Q: The target is a DUF1652 domain-containing protein from Pseudomonas: MSVPFLSTLEIRNLIERALLPDLCTCECTDGRTLDLTLQKLDDPAQKVVLNGIPLESLQSSRAIANLIGEARYLLVQGTTQRHRVSG

The starting nanobody, numbered sequentially, is: QVQLQESGGGSVQAGGSLRLSCVASGSGFNVNIWDWYRQAPGKQRELVAGITSYGGTRYGDFVKGRFTISRDNAKNTVYLQMDSLKPEDTAVYYCAAIPFSPAGPANKYWGHGTQVTVSS

A: All structures and binding outcomes here are computed predictions, not measurements.

Q: What does V31I/A106P do to the binder?

A: The calculation favors it, making it the baseline. In CDR3, Pro106 rests against the target's Tyr73, which Ala106 did not reach, replacing the contact from binder Pro105. Proline may also stiffen the loop. Position 31 has no steady contact before or after, though its contribution cannot be excluded.

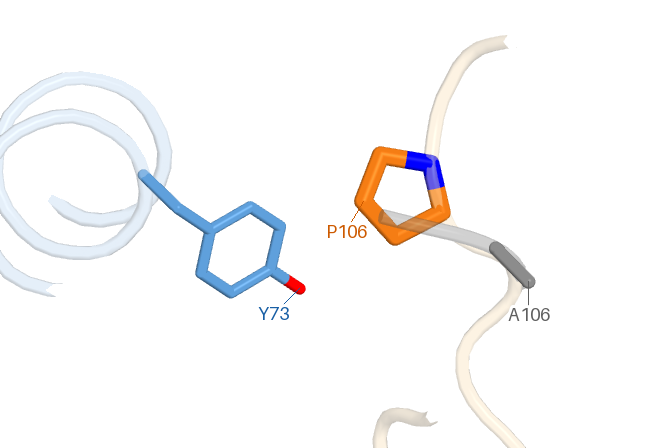
A106P beside target Tyr73, with the old side chain gray, the new orange and target residues blue. These views use one predicted model apiece and draw its polar contacts as dashes; the discussion ignores those that don't recur across predictions.

Q: And R58K/P106A?

A: It scores far below the baseline. CDR2's Arg58 lay against target Leu50 and Leu74; lysine instead meets Val48 and hydrogen-bonds to Leu74's backbone. Ala106 gives up target Tyr73. The binder shifts, gaining some contacts but losing the backbone pairing between its Thr57 and target Asn51.

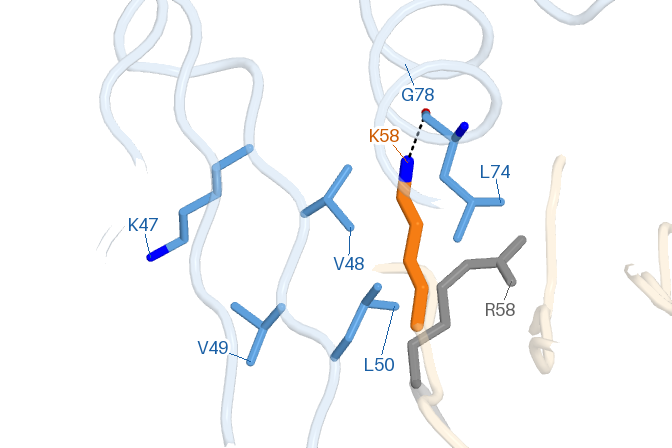
R58K near target Val48, Leu50 and Leu74.

Q: How does S53R/G56Y fare?

A: The calculation strongly disfavors it and finds no reliable binding arrangement. Binder Ser53 hydrogen-bonded to target Glu70, while Gly56 grazed target Leu50, Asn51 and Ile53. These CDR2 sites may lack room for such large replacements.

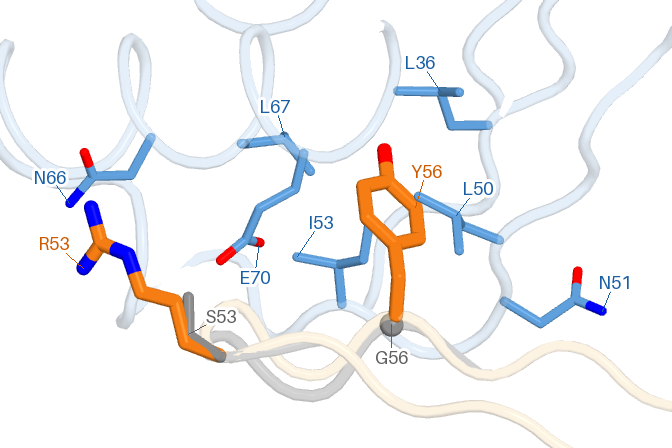
S53R/G56Y overlaid on the earlier pose, near target Leu50, Asn51 and Glu70.

Q: What about I33K/F100I?

A: It is expected to reduce affinity sharply, and its placement is uncertain. CDR1's Ile33 covered target Glu70, Tyr73 and Leu74, and CDR3's Phe100 covered Gly69, Glu70 and Tyr73. Introducing a charge and removing a ring could both disturb packing on this helix.

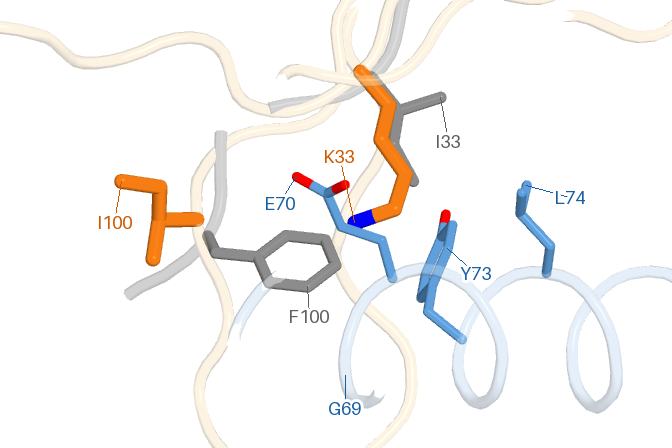
I33K/F100I overlaid on the earlier pose, near target Glu70, Tyr73 and Leu74.

Q: What happens with R58I/P106E?

A: The modelled interface deteriorates greatly. Ile58 only brushes target Leu74 and Ser86, and Glu106 loses proline's contact with target Tyr73. The binder moves, again breaking its backbone pairing with target Asn51. Hydrophobicity alone apparently cannot replace arginine's reach, although Glu106 may share responsibility.

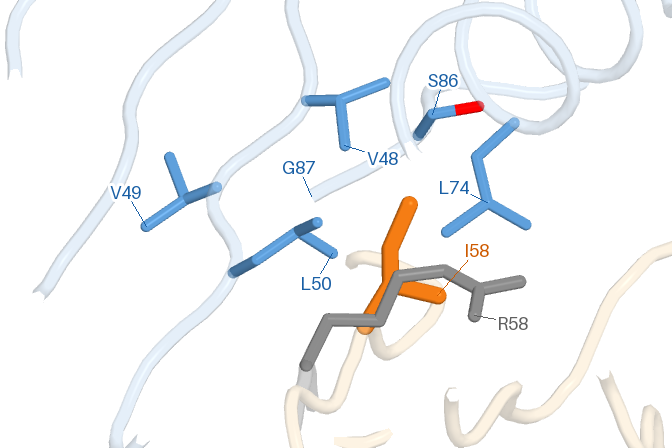
R58I near target Leu50, Leu74 and Ser86.

Q: And S53Q/R58L?

A: This mutant scores far lower, with no dependable position on the target. Glutamine can hydrogen-bond, but may be too long to copy serine's bond to target Glu70. Leucine may fall short of arginine's span across target Leu50 and Leu74.

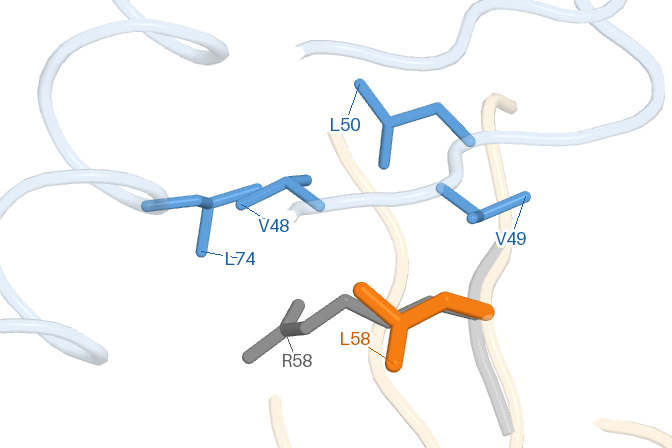
R58L overlaid on the earlier pose, near target Leu50 and Leu74.

Q: How about S53T/R58Q?

A: It too is strongly disfavored, and the prediction settles on no convincing complex. Threonine retains the hydroxyl that served target Glu70 but adds a methyl; glutamine lacks arginine's length and charge. Either could be responsible.

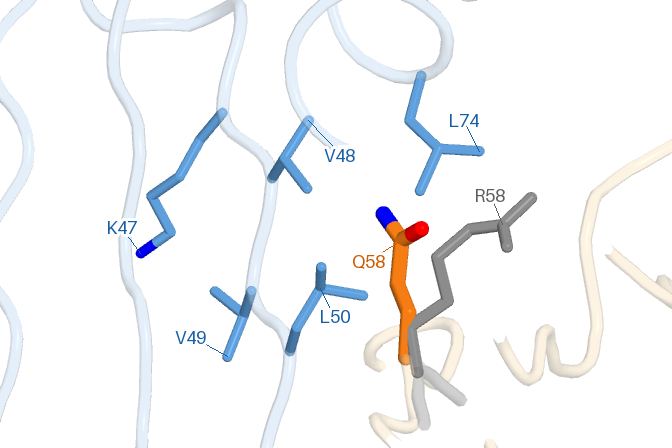
R58Q near target Leu50 and Leu74.

Q: What comes of F29L/P106A?

A: A large reduction in affinity is expected. Ala106 loses target Tyr73, the binder shifts, and its Phe100 leaves target Gly69. Neither residue at binder position 29 steadily touches the target, so any effect there is probably indirect, perhaps through CDR1's shape.

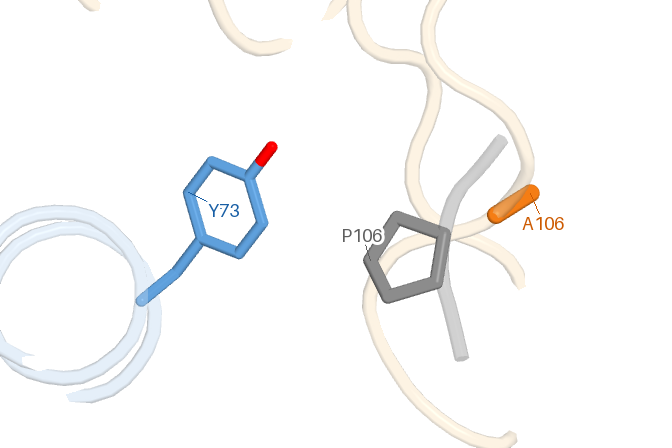
P106A beside target Tyr73.

Q: And R58V/I98Y?

A: It falls far below the baseline, without a trustworthy binding geometry. Valine is much shorter than the arginine that reached target Leu50 and Leu74. In CDR3, tyrosine may crowd the spot where Ile98 met target Tyr73.

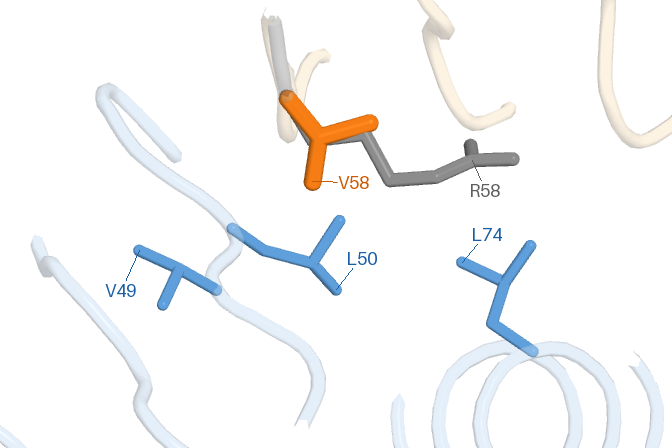
R58V overlaid on the earlier pose, near target Leu50 and Leu74.

Q: What does T52G/F100H do?

A: The modelled interface deteriorates. Gly52 loses threonine's contact with target Leu50 and merely skims Glu70. The more polar His100 keeps none of phenylalanine's steady contacts with the target helix, and binder Asn32 loses its hydrogen bond to Glu70. Reduced nonpolar coverage is a plausible cause.

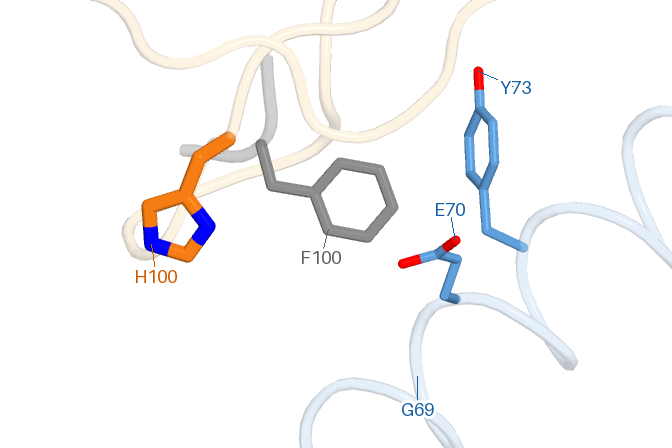
F100H near target Gly69, Glu70 and Tyr73.

Q: And T52I/F100L?

A: It is expected to enhance affinity and becomes the baseline. Ile52 keeps target Leu50 and also reaches Glu70, plausibly because it offers more nonpolar surface than threonine. Leu100 gives up target Gly69 but retains Glu70 and Tyr73, so a ring is unnecessary there. Neither substitution can be credited separately.

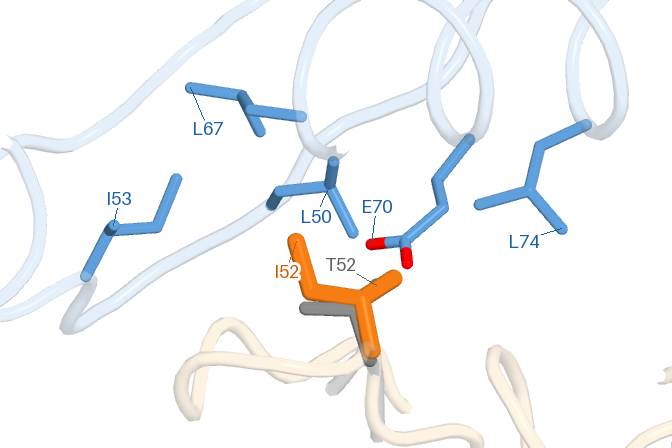
T52I among target Leu50, Glu70 and Leu74.

Q: How does I33S/G55H compare?

A: It scores far lower, and where it would sit is unclear. Serine removes much of the side chain that covered target Glu70, Tyr73 and Leu74. Histidine adds bulk where binder Gly55 passed close to target Asn51, Gly52 and Pro54, possibly straining CDR2.

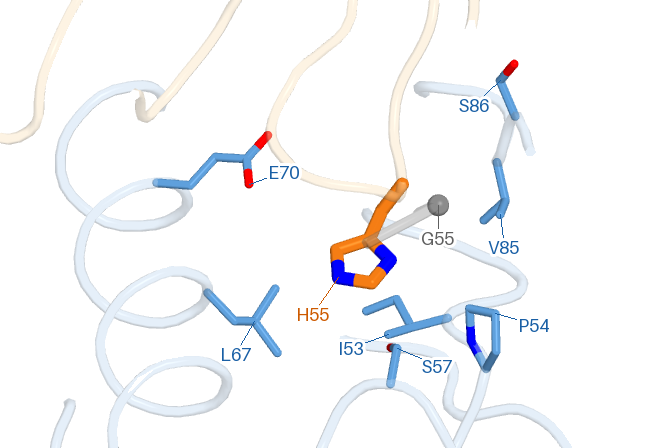
G55H near target Ile53, Pro54 and Ser57.

Q: What about Y54H/R58V?

A: The calculation heavily disfavors it, yielding no credible arrangement. Binder Tyr54 lay against target Ser57, Ala63 and Asn66, and Arg58 against Leu74. Valine at 58 has accompanied this outcome before, so histidine's own effect is unresolved.

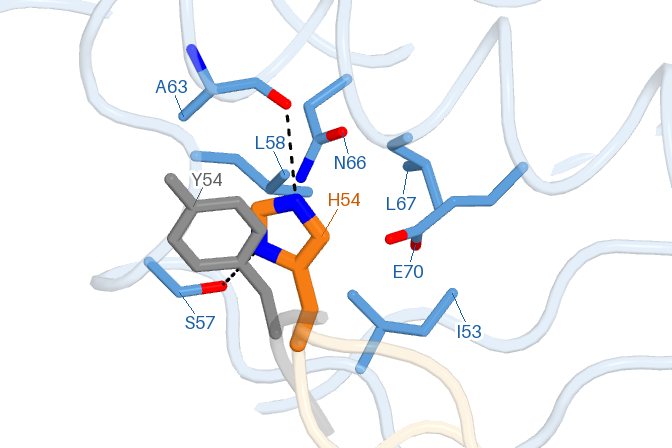
Y54H near target Ser57, Ala63 and Asn66.

Q: And S53E/I98S?

A: It is expected to reduce affinity. Glu53 keeps the backbone hydrogen bond to target Glu70 but replaces serine's side-chain bond with a nearby like charge, probably causing repulsion. Binder Ile52 also loses Glu70. Ser98 still touches target Tyr73 and adds a hydrogen bond to it.

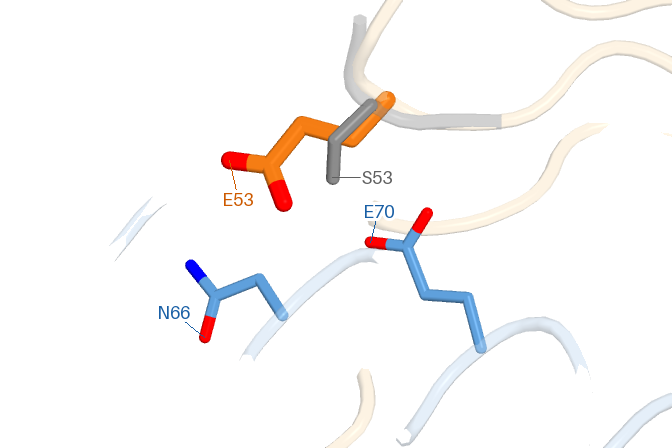
S53E near target Asn66 and Glu70.

Q: What happens with Y54V/P99V?

A: The modelled interface improves, and this mutant becomes the baseline. Val54 keeps target Ser57 and Ala63, leaves Asn66, and gains target Ile53, Leu58 and Leu67. A compact, branched side chain seems to fit this hydrophobic hollow better than tyrosine. Binder position 99 has no steady contact either way, but could influence CDR3's shape.

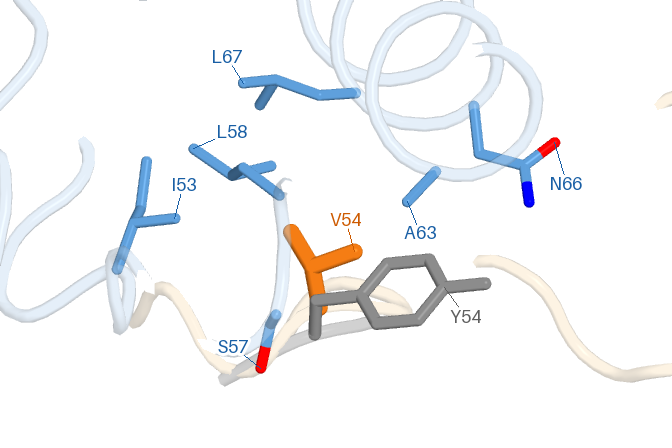
Y54V among target Ile53, Leu58, Ala63 and Leu67.

Q: And I52H/G56S?

A: It scores far below the baseline. His52 retains target Leu50 and Glu70, adds Leu74 and hydrogen-bonds to Glu70; Ser56 bonds to target Asn51's backbone. However, binder Ile33 loses Leu74, and Val54 loses target Leu58 and Leu67. The new polar contacts may come at the expense of more valuable hydrophobic packing.

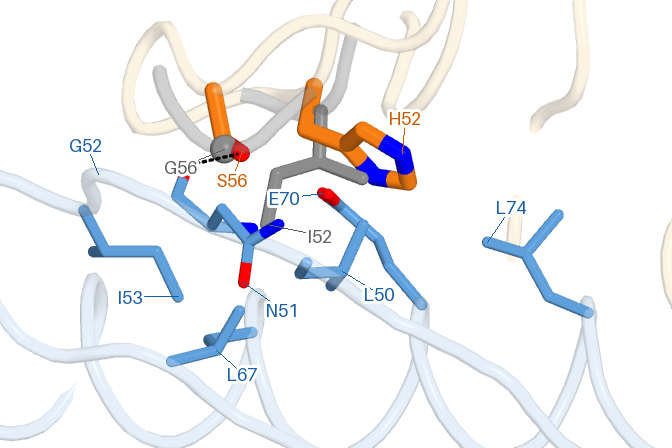
I52H/G56S near target Leu50, Asn51, Glu70 and Leu74.

Q: How does N32Y/V54Y fare?

A: The modelled interface deteriorates markedly. Tyr32 touches target Glu70 without asparagine's hydrogen bond. Tyr54 regains target Asn66 but abandons Ile53, Leu58 and Leu67 of the hollow. Binder Leu100 also leaves the helix, and Thr57 loses a hydrogen bond to target Asn51, suggesting that the disruption spreads.

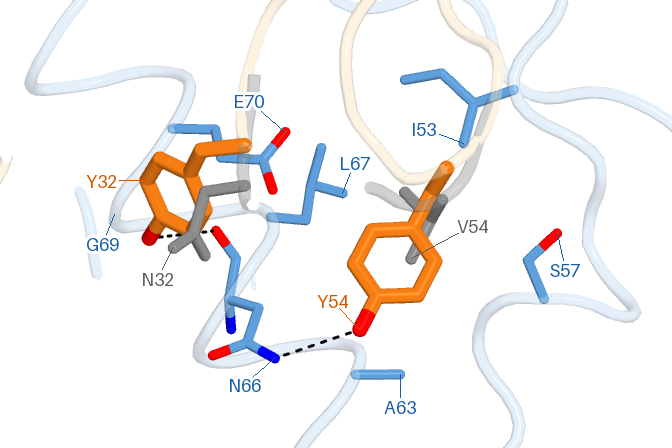
N32Y/V54Y near target Ala63, Asn66 and Glu70.

Q: What about I98R/L100M?

A: It scores about level, so the baseline stays. Arg98 keeps isoleucine's contact with target Tyr73 and adds a hydrogen bond, while Met100 covers Glu70 and Tyr73 as leucine did. Binder Val54 loses target Ser57. The extra bond brings no evident net gain.

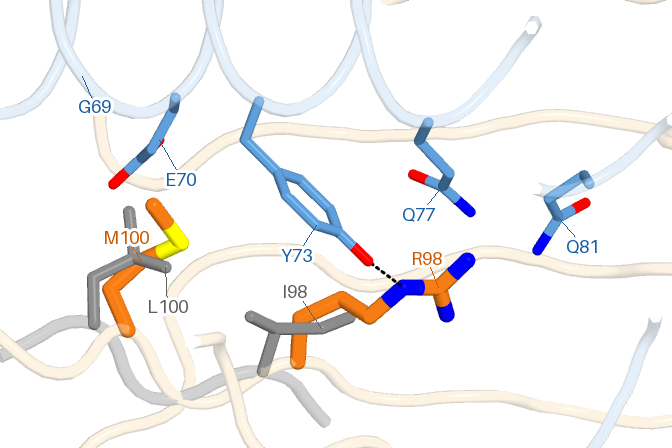
I98R/L100M near target Glu70, Tyr73 and Gln77.

Q: And N30S/I98V?

A: Predicted affinity is essentially unchanged, and neither substitution is kept. Ser30 loses only asparagine's glancing contact with target Arg62, and Val98 still meets target Tyr73. Both binder positions seem to tolerate this trimming.

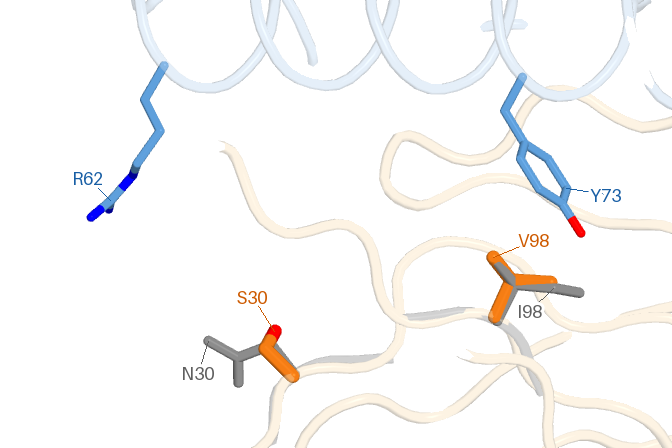
N30S/I98V near target Arg62 and Tyr73.

Q: Which design is best overall?

A: The one carrying V31I/T52I/Y54V/P99V/F100L/A106P, which scores far above the start and has a confidently predicted interface: QVQLQESGGGSVQAGGSLRLSCVASGSGFNINIWDWYRQAPGKQRELVAGIISVGGTRYGDFVKGRFTISRDNAKNTVYLQMDSLKPEDTAVYYCAAIVLSPAGPPNKYWGHGTQVTVSS

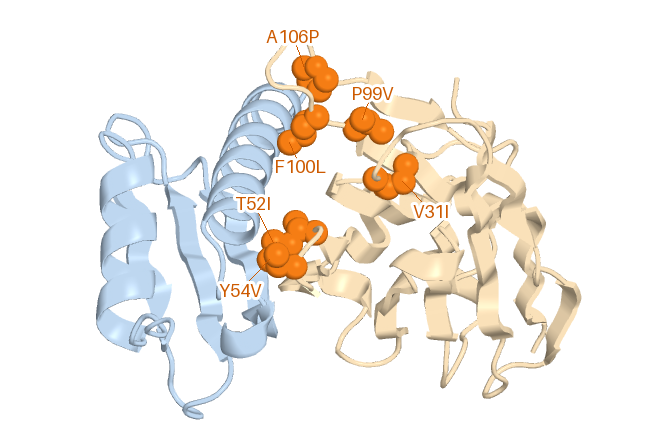
The final complex, with the target pale blue, the binder pale orange and side chains differing from the start as orange spheres.

Q: What does this target want from a binder?

A: The predictions favor nonpolar coverage of the target helix bearing Glu70, Tyr73 and Leu74, supplied by binder Ile33, leucine or methionine at 100, and Pro106. Position 98 is more permissive, accepting isoleucine, valine or arginine against Tyr73. In CDR2, they favor Ile52 between target Leu50 and Glu70, and compact Val54 in the hollow formed by target Ile53, Leu58, Ala63 and Leu67.

Small polar residues complete the modelled fit: binder Asn32 and Ser53 hydrogen-bond to target Glu70, and Thr57 pairs with target Asn51's backbone. Arg58, lying against target Leu74, is worth keeping, since every mutant replacing it scores far lower.

The predictions argue against a negative charge beside target Glu70, larger residues at binder positions 53, 55 and 56, polar replacements for Ile33, and trading hydrophobic packing for extra hydrogen bonds. Because substitutions come in pairs, each of these preferences remains an inference.